# Side-chain replacements in a minibinder against an HNH endonuclease

The target is an HNH endonuclease from Enterobacterales.

Target sequence: MAKEPAIEFLRECLCYNPETGVIIWLPRPRIHFATERVFKTWHSRFCGKLAGGVNSNGYIEIGIQGRLMKGHRIAWALSYGEYPSGDIDHINGVRDDNRLINLRDVTRRGNSRNAARHSNNSSGISGVYWHIRDNRWVAAINFAGMQRHLGYYPCLIDAAAARKSAELKYGYHENHGRAQQ

Starting binder sequence: PSMFEITQQLMRDLLKMEGKSFKEAKRLLSQAAKKFKDRVKKISKSEEKYKKFEKKVNRVEKSFLKLLDELEEKGEPIDVGEITDMFVMEAFFD

Folding the sequences together gives this model.
Amino acid sequence: MAKEPAIEFLRECLCYNPETGVIIWLPRPRIHFATERVFKTWHSRFCGKLAGGVNSNGYIEIGIQGRLMKGHRIAWALSYGEYPSGDIDHINGVRDDNRLINLRDVTRRGNSRNAARHSNNSSGISGVYWHIRDNRWVAAINFAGMQRHLGYYPCLIDAAAARKSAELKYGYHENHGRAQQ
Amino acid sequence: PSMFEITQQLMRDLLKMEGKSFKEAKRLLSQAAKKFKDRVKKISKSEEKYKKFEKKVNRVEKSFLKLLDELEEKGEPIDVGEITDMFVMEAFFD
Repeated sequence: MAKEPAIEFLRECLCYNPETGVIIWLPRPRIHFATERVFKTWHSRFCGKLAGGVNSNGYIEIGIQGRLMKGHRIAWALSYGEYPSGDIDHINGVRDDNRLINLRDVTRRGNSRNAARHSNNSSGISGVYWHIRDNRWVAAINFAGMQRHLGYYPCLIDAAAARKSAELKYGYHENHGRAQQ
Repeated sequence: PSMFEITQQLMRDLLKMEGKSFKEAKRLLSQAAKKFKDRVKKISKSEEKYKKFEKKVNRVEKSFLKLLDELEEKGEPIDVGEITDMFVMEAFFD
């Protein structure tokens, strides 16, 4: 009985860069918060910043939904769309090195298939996703049945800003940042 | 006890605010902060590093007590999960 957050919730909160192993807080939708005051407080303090930190055993930990989660479990979940079946092994022995190539699910060791994968929408923001091949955040928007690329950005906040600007320009509602599947 | 275990206990102590009045939530928040500081003091090997840590925790505690006061004034709910996550993350990292 895993009490771990839904992966769609993780996608709305966090961005993972598989090439660097870095996890960053995203601009989170207002509906995550009970009040405008807490929404503004959270965004002032955390939005766009490095998520979590290194514990005494060398692992990254992130506080989310009232629990401390290992960064490598979040990295895995965001990359593969599911939590790992067992423990995560850091191949090079460096426990805060959460690059995807360095992570291996111990229960899958005999069939090692933990290579990096595409990420279609790892940001949780509609039209903002990590593009593994280009090592960049991509912002895109669909308008009049056509996808329009807004650009490639090294920083998630810039990609999110570009997407938000396009939403205002093309008359999109603020809810477009939510995953609807 | 490791720093990990002390931090997990802080998170559990703060989550006790769930379903509580503002008066009780403020009491629980201050109690959690005090326990956290006491536990870290027992494992600290540097008085200078502990004093910097203590000052940070005191600032974080004061900040969130003010937030609870503001929510109380407006009659707004305590967002215990988010307040706990923010407190722990701010107290945990420099």

All structures and outcomes described here are model predictions, not experimental results.

## The target's Arg37 and the surface around Gly52

Candidate 1 carries p.Lys74Asp, and its interface with the target is predicted to bind better than that of the starting binder. Lys74, in binder helix 3, has no steady partner, whereas Asp74 forms a salt bridge with target Arg37. The gain probably comes from placing a negative charge near the arginine instead of a positive one. This candidate becomes the current lead.

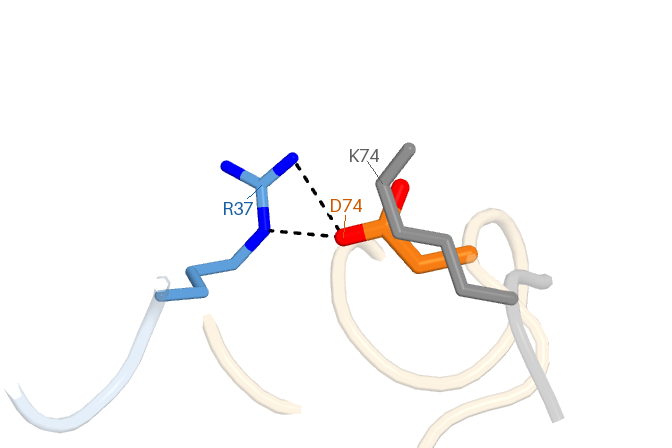
The p.Lys74Asp replacement beside target Arg37, with the old side chain in gray, the new one in orange and the target in blue. Throughout, dashed lines are the polar contacts of just the one model drawn; some don't hold up in repeat predictions, and the text doesn't count them.

In candidate 2, p.Met89Gln is expected to leave binding as it is. Met89, in binder helix 4, lies against target Phe46 and Gly63. Glutamine keeps the Phe46 contact and hydrogen-bonds to target Trp25 and the Gly52 backbone. These bonds may only repay the cost of taking an amide out of water. Met89 stays.

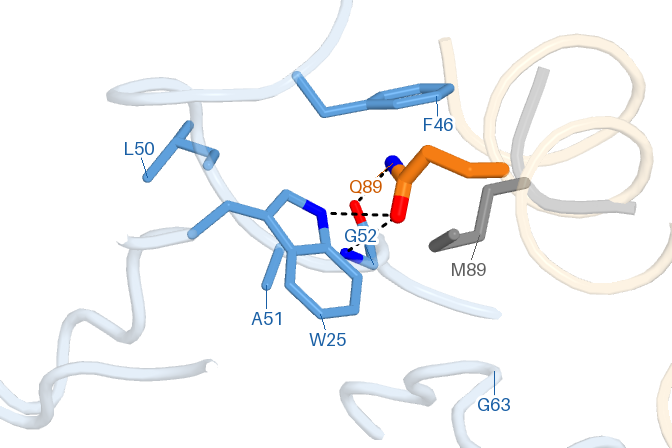
The p.Met89Gln replacement among target Trp25, Phe46, Gly52 and Gly63.

Applied to the current lead, p.Phe93Ile (candidate 3) is predicted to be neutral for binding. The binder's Phe93 ring covers target Gly52, Gly53, Val54 and Glu61, while isoleucine makes no lasting contact. Binder Phe92 now reaches target Glu61, which may offset the loss. Phe93 is retained.

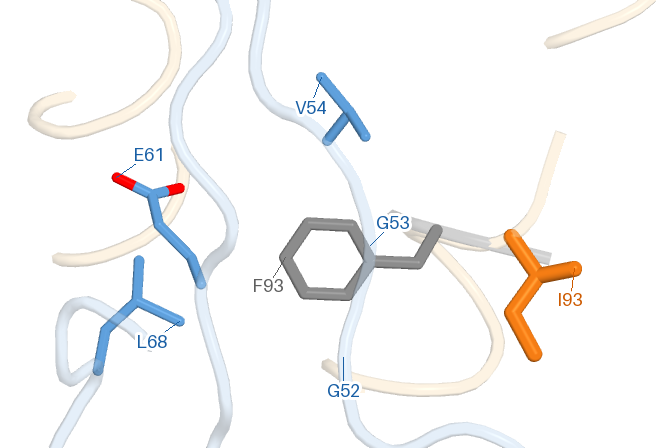
The p.Phe93Ile replacement with target Gly52, Gly53, Val54 and Glu61.

## Along binder helices 3 and 4

Candidate 4 combines p.Asp74Ser and p.Glu90Asp, and its modelled interface binds worse than the current lead's. Ser74 only grazes target Arg37, although binder Glu76 picks up a salt bridge to it. Asp90 still pairs with target Arg45, but the shorter side chain no longer rests on target Phe46. Either loss could be responsible, and neither replacement is kept.

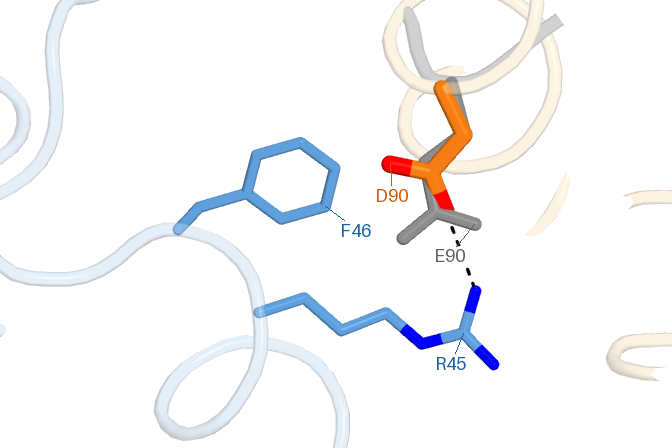
The p.Glu90Asp replacement beside target Arg45 and Phe46.

In candidate 5, p.Leu67Phe and p.Asp85Arg are expected to weaken binding greatly. In the current lead, Leu67 lies against target Arg37, while Asp85 touches target Ile64 and hydrogen-bonds to the backbone of Gln65 and Gly66. The variant cannot be placed reliably on the target, so its contacts are unknown. Arginine seems a poor substitute for a small hydrogen-bond acceptor, but the bulkier phenylalanine may also contribute. Both are dropped.

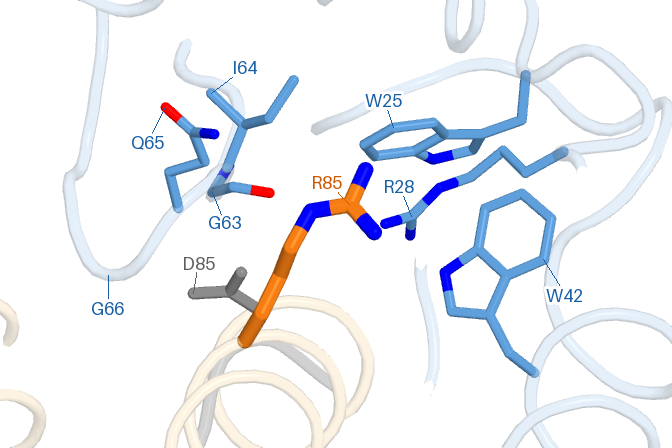
The p.Asp85Arg replacement, with the variant laid onto the current lead's pose, near target Ile64, Gln65 and Gly66.

Applied together in candidate 6, p.Ser63Asp and p.Glu82Leu are predicted to be neutral for binding. Binder position 63 exchanges a hydrogen bond to target Arg45 for a salt bridge. Position 82 gives up its salt bridge to target Arg28, keeps contact with Phe33 and adds Val38. A gain and a loss may cancel, or both changes may matter little. The current lead stands.

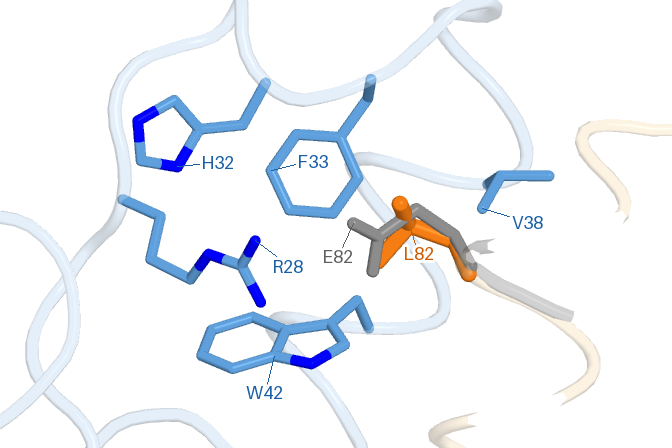
The p.Glu82Leu replacement near target Arg28, Phe33 and Val38.

For candidate 7, with p.Met86Glu and p.Phe87Leu, the interface is computed to bind far worse. Binder Met86 sits against target Thr41, Trp42 and Phe46. Glu86 forms a salt bridge with target Arg28 and a hydrogen bond to Trp42, and Leu87 reaches target Phe46 where Phe87 had no steady contact. Elsewhere, binder Met11, Ser63 and Leu67 each lose an interaction. Burying a carboxylate among aromatic rings plausibly costs more than the new bonds return, although the two replacements are not tested separately. Neither is carried forward.

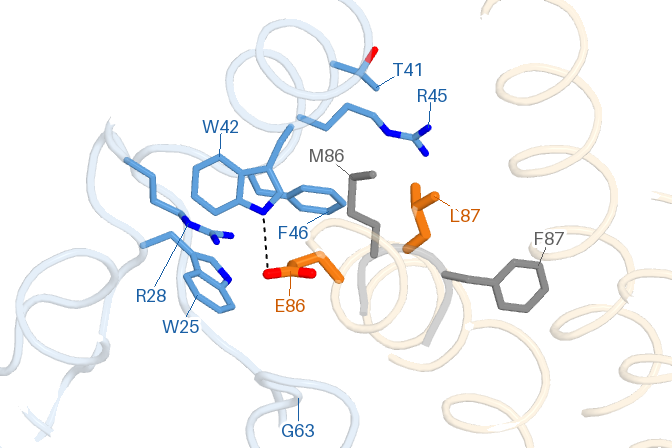
The p.Met86Glu and p.Phe87Leu replacements among target Trp25, Arg28, Trp42 and Phe46.

## Binder helix 1, the Asp79 loop and the end of helix 4

In candidate 8, p.Phe4Glu and p.Asp94Gln are expected to improve binding. Phe4, in binder helix 1, leans on target Glu61 and Leu68. Glu4 instead hydrogen-bonds to target Asn57 and forms a salt bridge with Lys70, despite the like charge of Glu61 nearby. At the binder's C-terminus, Gln94 brushes target Phe46, whereas Asp94 had no regular partner. The polar contacts of Glu4 offer one explanation, but the credit belongs to the pair. Both enter the current lead.

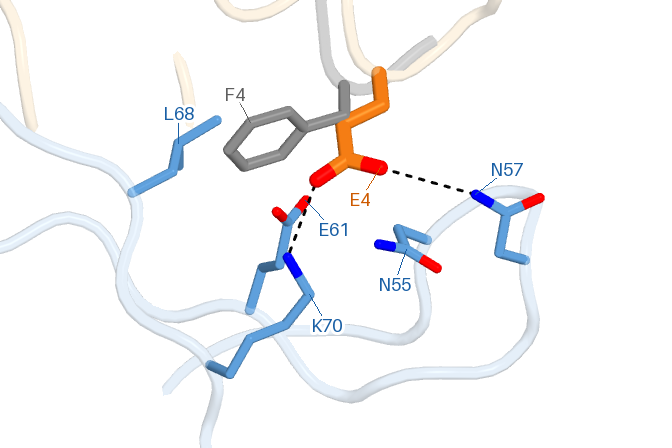
The p.Phe4Glu replacement with target Asn57, Glu61, Leu68 and Lys70.

Made alone in candidate 9, p.Asp79Leu is predicted to be highly detrimental to binding. Asp79, in the loop before binder helix 4, hydrogen-bonds to the backbone of target Ala34 and nestles against Ala34 and Val38. No dependable bound arrangement emerges for the variant. A leucine side chain cannot make that hydrogen bond, which suggests that the aspartate anchors the loop. Asp79 stays.

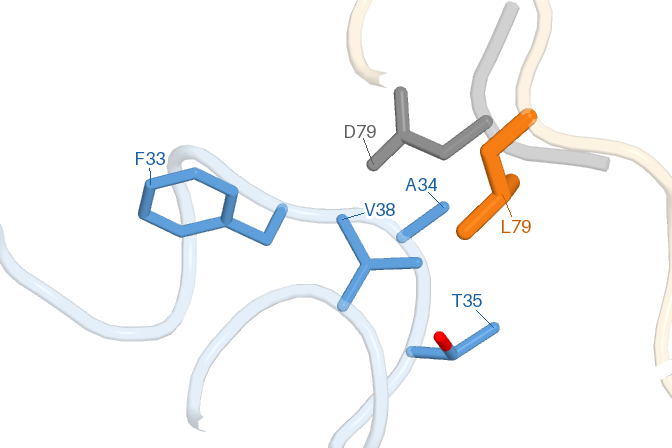
The p.Asp79Leu replacement near target Phe33, Ala34, Thr35 and Val38.

Candidate 10 carries p.Glu4Arg and p.Glu82Asp, and its interface is predicted to bind worse. Arg4 pairs with target Glu61, but loses the bond to Asn57 and brings a positive charge close to Lys70. Binder Met3 also leaves target Ser56. Asp82 preserves the contacts with target Arg28 and Phe33, so position 4 is the likelier cause. The current lead is unchanged.

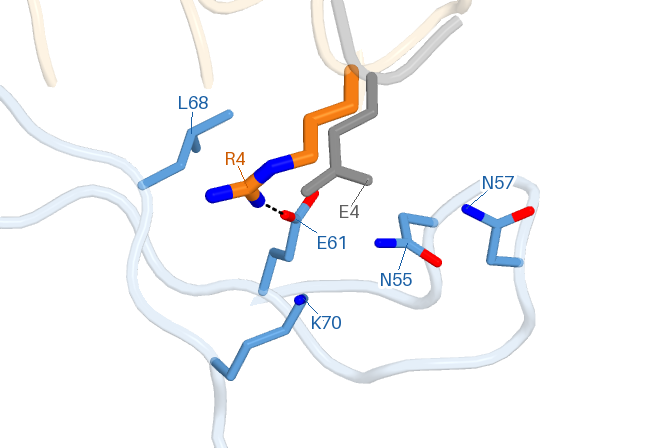
The p.Glu4Arg replacement beside target Asn57, Glu61 and Lys70.

In candidate 11, p.Glu90Trp and p.Phe93Ser are expected to weaken binding severely. Trp90 lies against target Arg45 without the former salt bridge or Phe46 contact, and binder Ser63 loses its hydrogen bond to the same arginine. Ser93 gives up the ring's contacts with target Gly53, Val54, Asn55 and Glu61. Because isoleucine was tolerated at position 93 without steady contacts, suspicion falls more on position 90, though serine may carry its own cost. Both are discarded.

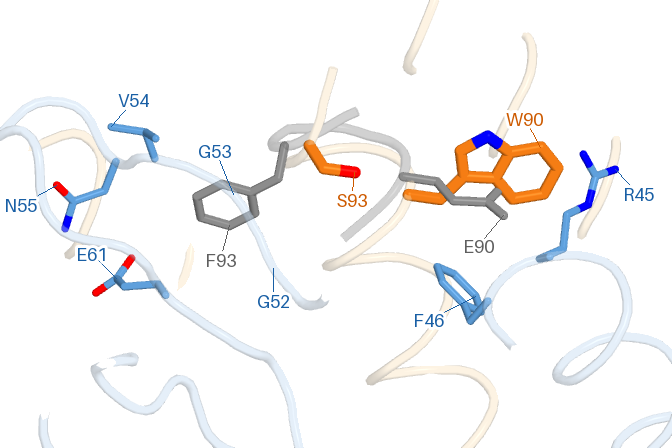
The p.Glu90Trp and p.Phe93Ser replacements with target Arg45, Phe46, Gly53, Val54 and Glu61.

Applied to the current lead, p.Glu4Lys (candidate 12) is predicted to be detrimental to binding. Lysine loses the bonds to target Asn57 and Lys70 and sets its positive charge near the latter. This single replacement supports the inference from candidate 10 that the site disfavors a basic side chain. Glu4 remains.

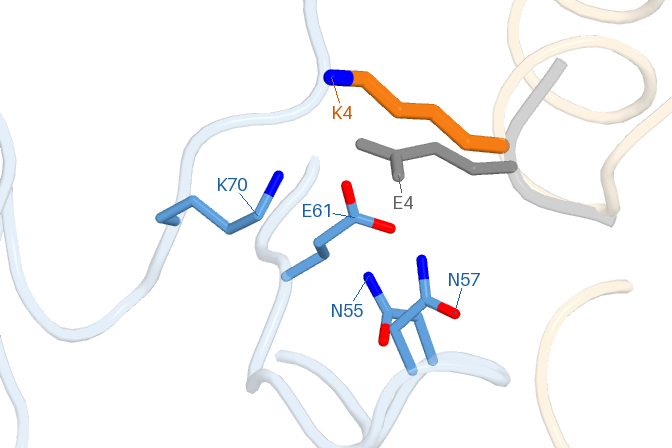
The p.Glu4Lys replacement near target Asn55, Asn57, Glu61 and Lys70.

## The target loop at Gln65 and Gly66

For candidate 13, with p.Thr7Val and p.Gly81Ile, the modelled interface binds better. Binder Thr7 rests on target Leu68, which Val7 only skims, while binder Phe93 gains a contact there. In binder helix 4, Gly81 has no steady contact, but Ile81 lies against target Gln65. The added packing may help, as may the removal of a flexible glycine from a helix, although a contribution from Val7 cannot be excluded. Both join the current lead.

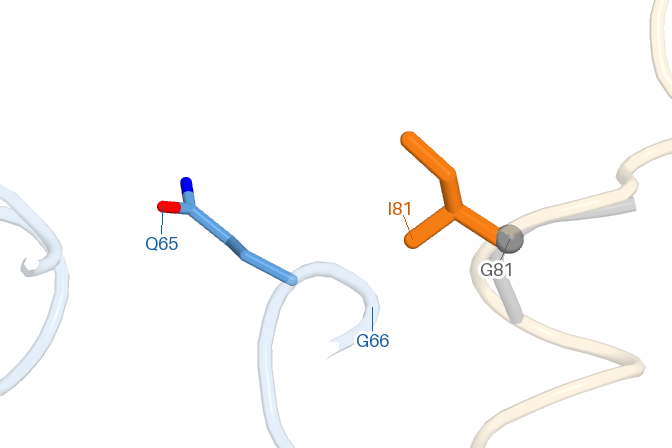
The p.Gly81Ile replacement beside target Gln65 and Gly66.

In candidate 14, p.Ile81Val is expected to leave binding unchanged. Valine meets target Gln65 just as isoleucine does, so the extra carbon appears dispensable. With no clear gain, Ile81 stays.

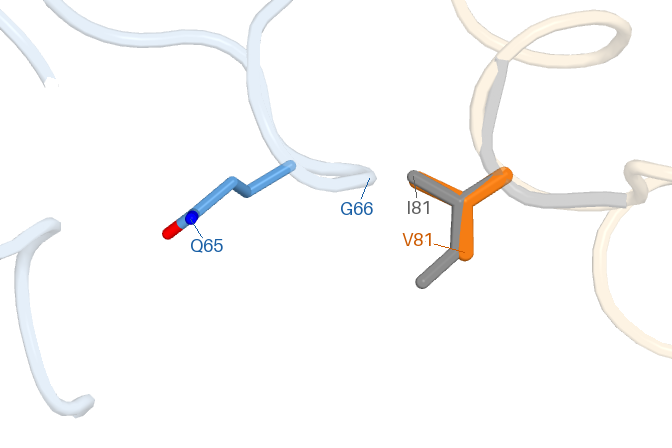
The p.Ile81Val replacement beside target Gln65 and Gly66.

Combined in candidate 15, p.Leu15His and p.Ile81Val are predicted to be neutral for binding. Leu15, in binder helix 1, touches target Gly66. Histidine keeps that contact and adds a hydrogen bond to the Gly66 backbone, while Val81 again meets target Gln65. The salt bridge from binder Glu4 to target Lys70 is lost, perhaps offsetting the new bond. Neither replacement is adopted.

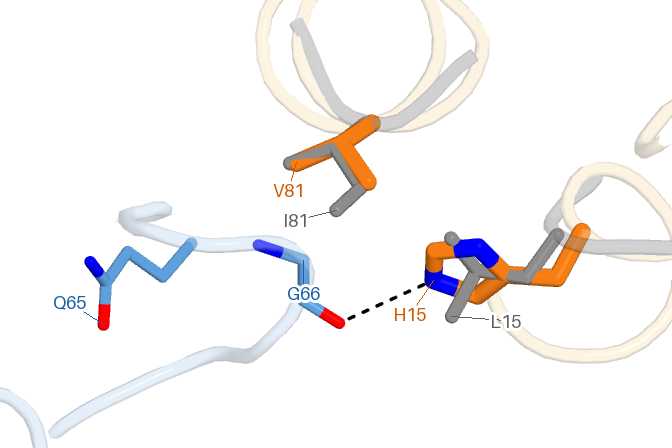
The p.Leu15His and p.Ile81Val replacements with target Gln65 and Gly66.

## The interface as a whole

Candidate 13 is the best design overall and is predicted to bind far better than the starting binder, through a confidently modelled interface. It carries p.Phe4Glu, p.Thr7Val, p.Lys74Asp, p.Gly81Ile and p.Asp94Gln.

Final binder sequence: PSMEEIVQQLMRDLLKMEGKSFKEAKRLLSQAAKKFKDRVKKISKSEEKYKKFEKKVNRVEKSFLKLLDELEEDGEPIDVIEITDMFVMEAFFQ

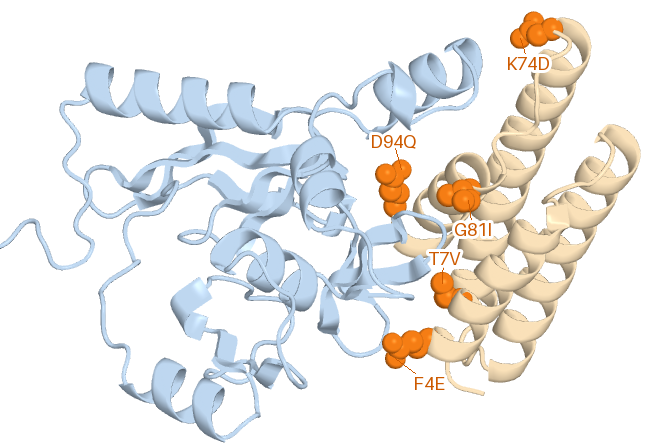
The final complex, with the target in pale blue, the binder in pale orange and side chains that differ from the start as orange spheres.

The predictions favor acidic binder side chains facing the target's basic residues: Glu70 and Asp74 at Arg37, Glu90 at Arg45, and Glu4 at Lys70. They also favor keeping binder Asp79 and Asp85, whose short carboxylates bond to the backbone of target loops. Among the nonpolar contacts, the preferred design has Met86 against target Trp42 and Phe46, and isoleucine or valine serves equally at binder position 81 against target Gln65.

Binder positions 15, 63, 82, 89 and 93 tolerate some change, but extra hydrogen bonds do not guarantee better predicted binding. The clearest things to avoid are a positive charge at position 4 or 74 and leucine in place of Asp79. On the less certain evidence of paired replacements, the predictions also disfavor arginine at 85, a carboxylate at 86, and a shorter or much bulkier side chain at 90.